The binder in this series, a nanobody, covers a surface near the C-terminus of shikimate kinase from Bacillota. It takes in the last helix, where hydrophobic side chains sit among charged ones, and a nearby strand and loop.

Target sequence: MNKNIVLIGMPGCGKSTLSKIMAKRLNKPVIDMDDYIESHEEKTIKEMFDISEAFFRDVESKYSILLGELNSHIIATGGGIVKRKENITNLKKNSVIVFINRPVDDIVGDIDVRTRPLLSKGVEAVYSLYNERIHLYKGYCDIEINNVGEIQKVADLIIEKVQLYKVENNQ

Starting binder: EVQLVESGGGLVQPGRSLTLSCAASGSTSSSKLMGWYRQAPGKQRELVAAILRGETLYADSVKGRFTISRDNAKNSIYLQMNSLRPEDTALYYCARLNLKDGSRDYWGQGTQVTVSS

Every structure and binding outcome here comes from computation, with nothing measured at the bench. Numbering runs sequentially along each chain rather than by an antibody scheme. Each mutant is made from, and compared with, the best design so far, called the parent sequence.

## Mutant 1: K100T

Lys100, in the binder's CDR3 loop, hydrogen-bonds to the backbone of target Gly139 and Cys141 and rests against Cys141. Does K100T hurt or help binding?

Result: It hurts badly, by this prediction. No reliable pose emerges, probably because threonine lacks lysine's reach and charge. Lys100 stays.

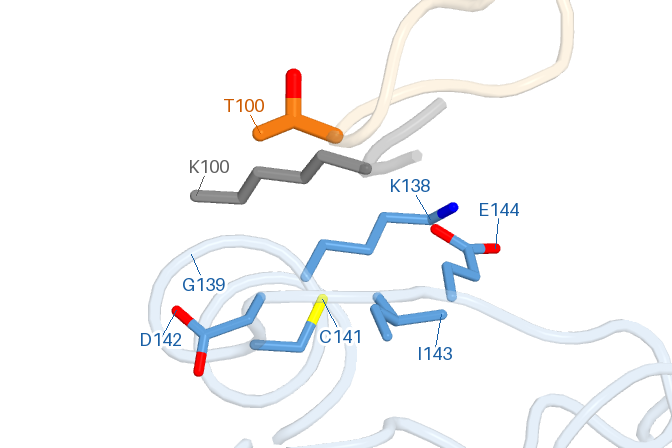
K100T overlaid on the parent's pose, with the old side chain gray, the new one orange and target residues Lys138 to Glu144 blue. These views use one predicted model apiece and draw its polar contacts as dashes; some don't hold up in repeat predictions, and the text doesn't count them.

## Mutant 2: L99Y

CDR3's Leu99 pairs backbone to backbone with target Glu144, while its side chain meets Leu164 and Tyr165. Does L99Y strengthen, weaken or preserve binding?

Result: It weakens it greatly, by this estimate. The binder's placement becomes uncertain, suggesting that tyrosine is too bulky here. Leu99 stays.

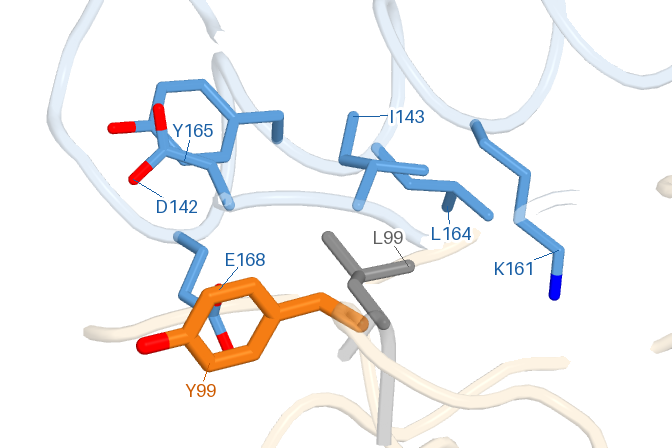
L99Y overlaid on the parent's pose, near target Lys161, Leu164 and Tyr165.

## Mutant 3: S103R

Ser103 in CDR3 makes no lasting contact with the target. Is S103R worth it?

Result: Not for binding, where little difference is expected. Arginine lands near the target's similarly positive Lys138, apparently at little cost. Ser103 remains.

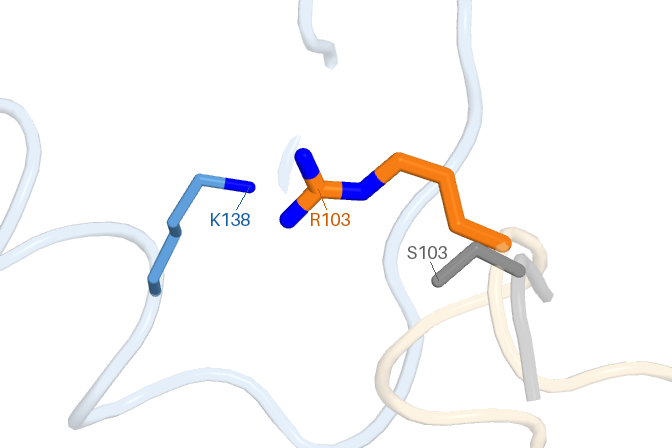
S103R beside target Lys138.

## Mutant 4: L97D

CDR3's Leu97 leans on target Leu164. Is L97D an improvement or a regression?

Result: A large predicted regression. The model finds no dependable binding position, likely because a charged aspartate makes a poor partner for leucine. Leu97 is kept.

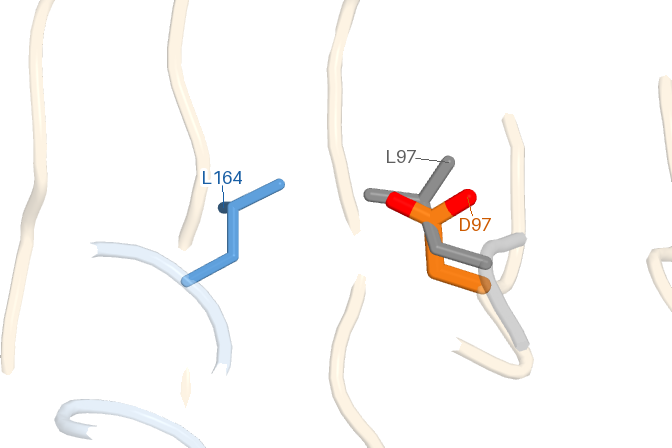
L97D beside target Leu164.

## Mutant 5: E55M

Glu55, in the binder's CDR2, touches target Asn170 just past the helix. Does E55M help or hurt?

Result: It is predicted to hurt. The pose is too uncertain for contacts to explain why, though removing the negative charge is evidently not enough to help. The parent sequence stands.

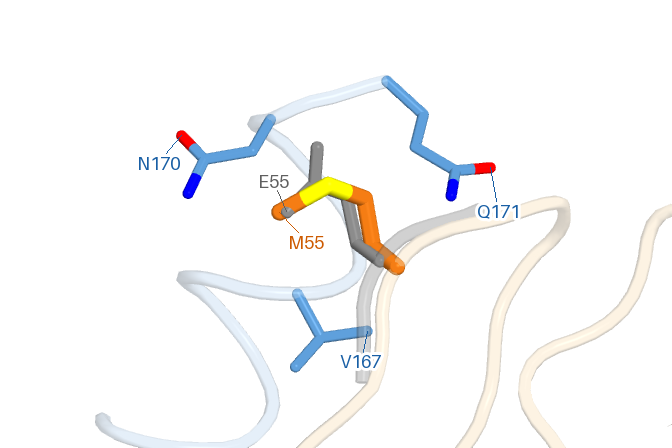
E55M with target Val167, Asn170 and Gln171.

## Mutant 6: L33E

Leu33, in the binder's CDR1, lies against target Leu164 and Val167. Is binding likely to be stronger, weaker or unchanged with L33E?

Result: Weaker, by this estimate. There is no trustworthy pose, plausibly because glutamate would have to shed water to sit on this hydrophobic patch. Leu33 stays.

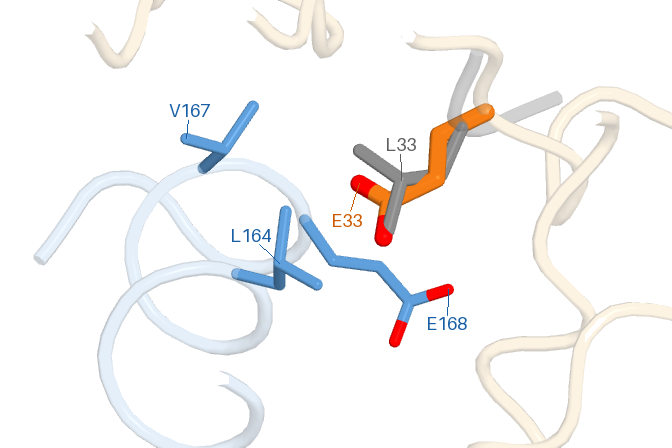
L33E overlaid on the parent's pose, near target Leu164, Val167 and Glu168.

## Mutant 7: E55R

E55R reverses the charge of CDR2's Glu55, which contacts target Asn170. Is it worth making?

Result: Probably, yes. A large gain in binding is predicted. Arginine touches target Val167 and Asn170 and hydrogen-bonds to the backbone of Val167 and Glu168. A helix's C-terminal end exposes carbonyl oxygens, which likely suit a positive hydrogen-bond donor. E55R joins the parent sequence.

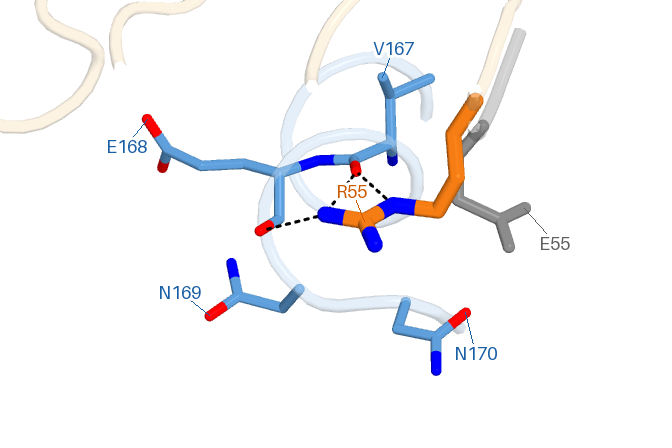
E55R with target residues Val167 to Asn170.

## Mutant 8: R55Q

The binder's Arg55 now bonds to the backbone of target Val167 and Glu168. Is R55Q a step forward or back?

Result: A long step back in predicted binding. Glutamine touches and hydrogen-bonds to target Asn170, and binder Leu99 picks up target Glu168. Neither seems to make up for the lost backbone bonds in this sequence, so Arg55 stays.

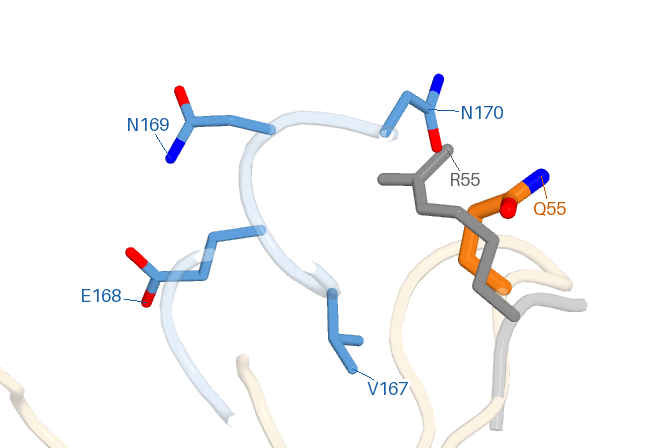
R55Q with target residues Val167 to Asn170.

## Mutant 9: L52A

In the parent sequence, CDR2's Leu52 rests on target Glu168. Does L52A hurt or help?

Result: It helps, according to the prediction. Despite its size, alanine contacts both Val167 and Glu168 on the target, so trimming the side chain may let CDR2 settle more comfortably against the helix. L52A is carried forward.

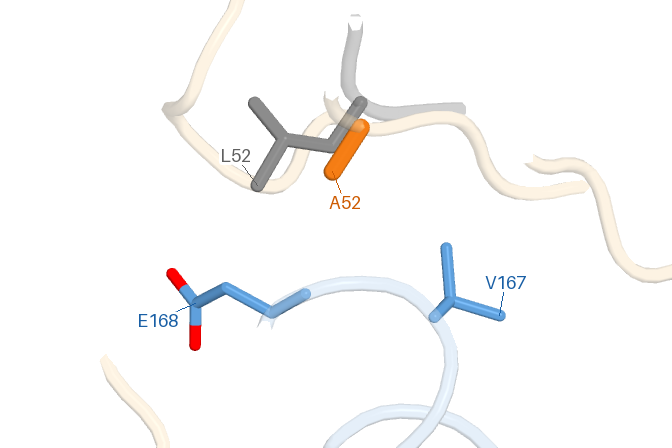
L52A beside target Val167 and Glu168.

## Mutant 10: R55H

With Ala52 in place, the binder's Arg55 still bonds to the backbone of target Val167 and Glu168. Does R55H strengthen, weaken or preserve binding?

Result: It preserves it, by this estimate. Histidine touches target Val167, Asn170 and Gln171 and hydrogen-bonds to the Gln171 backbone, while binder Lys100 gains contact with target Asp142. The trade appears about even, and Arg55 is retained.

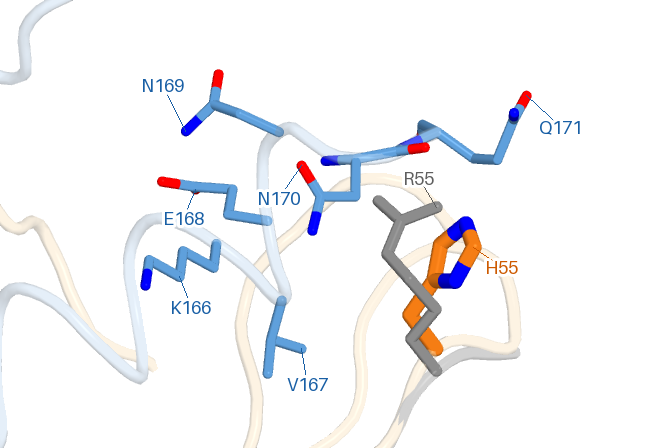
R55H with target residues Lys166 to Gln171.

## Mutant 11: R53Y

Arg53 in CDR2 only grazes target Glu168. Is R53Y worthwhile?

Result: Not for binding, which is expected to stay level. Tyrosine brushes the same residue just as lightly, suggesting that this position contributes little. Arg53 stays.

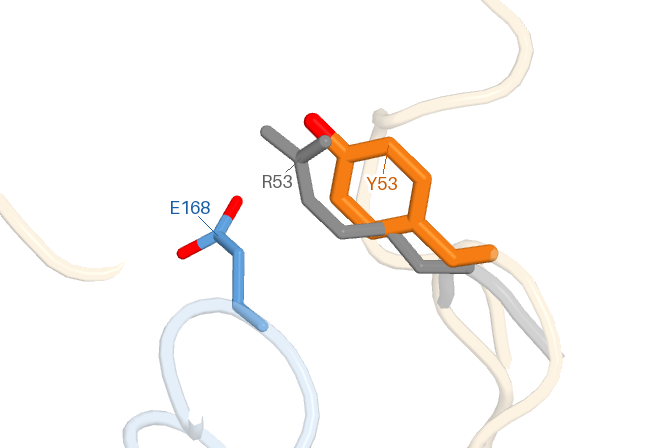
R53Y near target Glu168.

## Mutant 12: R55Q

This change replaces Arg55, with its bonds to the target's helix end, in a binder that now carries Ala52. Is R55Q an improvement or a regression here?

Result: Neither; it is predicted to perform on par. Glutamine hydrogen-bonds to target Asn170 and now touches Val167 too, while binder Ala52 loses target Glu168. The same change is costly alongside Leu52, so Ala52 seems to make position 55 more tolerant, perhaps by letting it stay close to the helix. Arg55 remains.

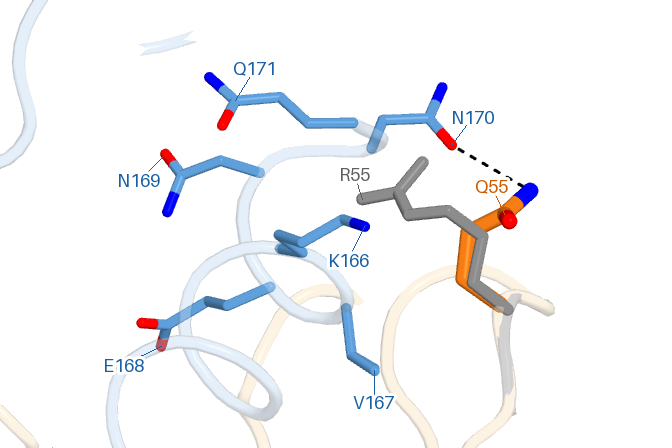
R55Q with target residues Lys166 to Gln171.

## Mutant 13: L33F

CDR1's Leu33 now contacts target Leu164, Val167 and Glu168. Does L33F help or hurt?

Result: It hurts predicted binding severely. Phenylalanine keeps its packing only with target Leu164, and binder Leu57 loses that residue. New hydrogen bonds, from the Phe33 backbone to target Glu168 and from binder Tyr37 to target Glu160, do not compensate. The ring probably disturbs a close fit. Leu33 stays.

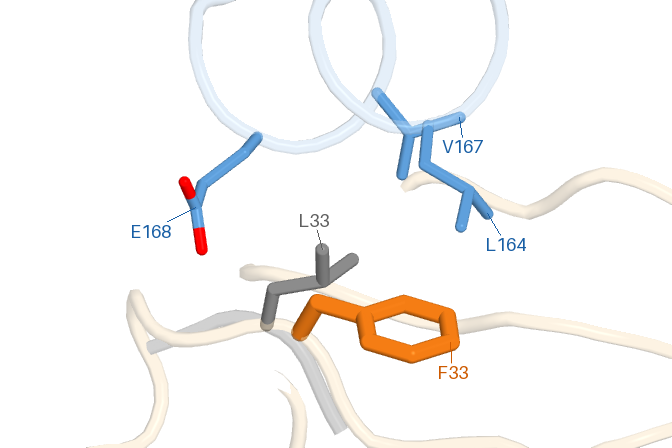
L33F with target Leu164, Val167 and Glu168.

## Mutant 14: G102P

Gly102 in CDR3 has no consistent partner on the target. Should G102P strengthen, weaken or preserve binding?

Result: It strengthens it, by this estimate. Proline sits against target Glu144. Elsewhere, binder Tyr37 regains the starting design's hydrogen bond to target Glu160, and binder Leu33 loses target Val167. Proline may help both by adding contact and by stiffening the loop. G102P enters the parent sequence.

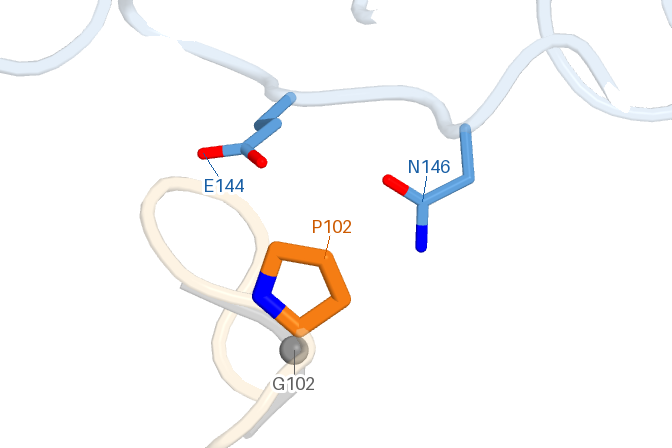
G102P beside target Glu144 and Asn146.

## Mutant 15: L99W

CDR3's Leu99 nestles among target Lys161, Leu164 and Tyr165, its backbone paired with Glu144. Is L99W an improvement or a regression?

Result: A large regression is predicted. Tryptophan keeps those contacts, adds target Ile143 and Glu168, and hydrogen-bonds to Glu168. Binder Leu33 and Leu97 also gain contacts, though Tyr37 loses its bond to target Glu160. The contacts alone do not explain the drop, but tyrosine also fares poorly here, hinting that large rings strain the fit. Leu99 stays.

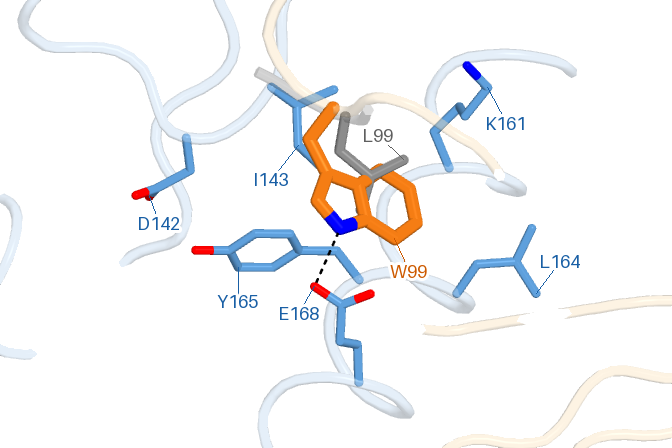
L99W among target Ile143, Lys161, Leu164, Tyr165 and Glu168.

## What this target wants

The best design overall carries L52A, E55R and G102P, and is predicted to bind far better than the start.

Final binder: EVQLVESGGGLVQPGRSLTLSCAASGSTSSSKLMGWYRQAPGKQRELVAAIARGRTLYADSVKGRFTISRDNAKNSIYLQMNSLRPEDTALYYCARLNLKDPSRDYWGQGTQVTVSS

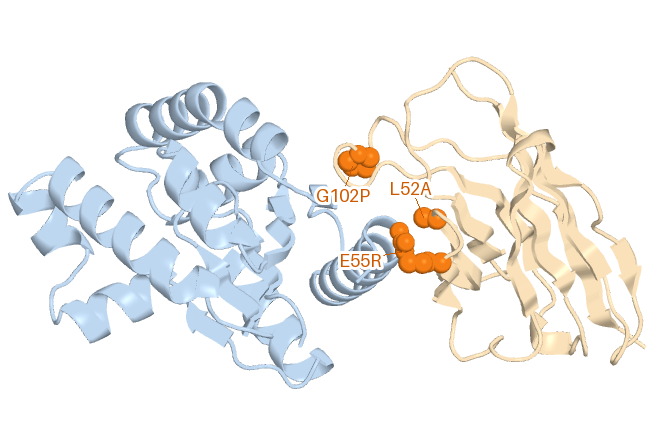
The final complex, with the target pale blue, the binder pale orange and the side chains changed by L52A, E55R and G102P as orange spheres.

The predictions favor a hydrophobic surface fitted around target Leu164, supplied by binder leucines 33, 47, 57 and 99. They also favor keeping Leu97, although it is not among the final design's contacts. In the framework, Tyr37 hydrogen-bonds to target Glu160 and Gln44 touches target Lys153, but these, like Leu47 and Leu57, are never varied.

Around that core, the predictions favor hydrogen bonds to the target's backbone. Binder Leu99 pairs with target Glu144, and the long, positive Lys100 reaches target Lys138, Gly139 and Cys141. At the helix end, they prefer a small alanine at binder position 52 and a hydrogen-bond donor at 55: arginine, or equally histidine or glutamine once Ala52 is present. Proline is preferred over glycine at binder position 102.

The binder changes to avoid, by these predictions, are acidic side chains at 33 or 97, aromatic rings at 33 or 99, a short threonine at 100 and, at least alongside Leu52, methionine or glutamine at 55.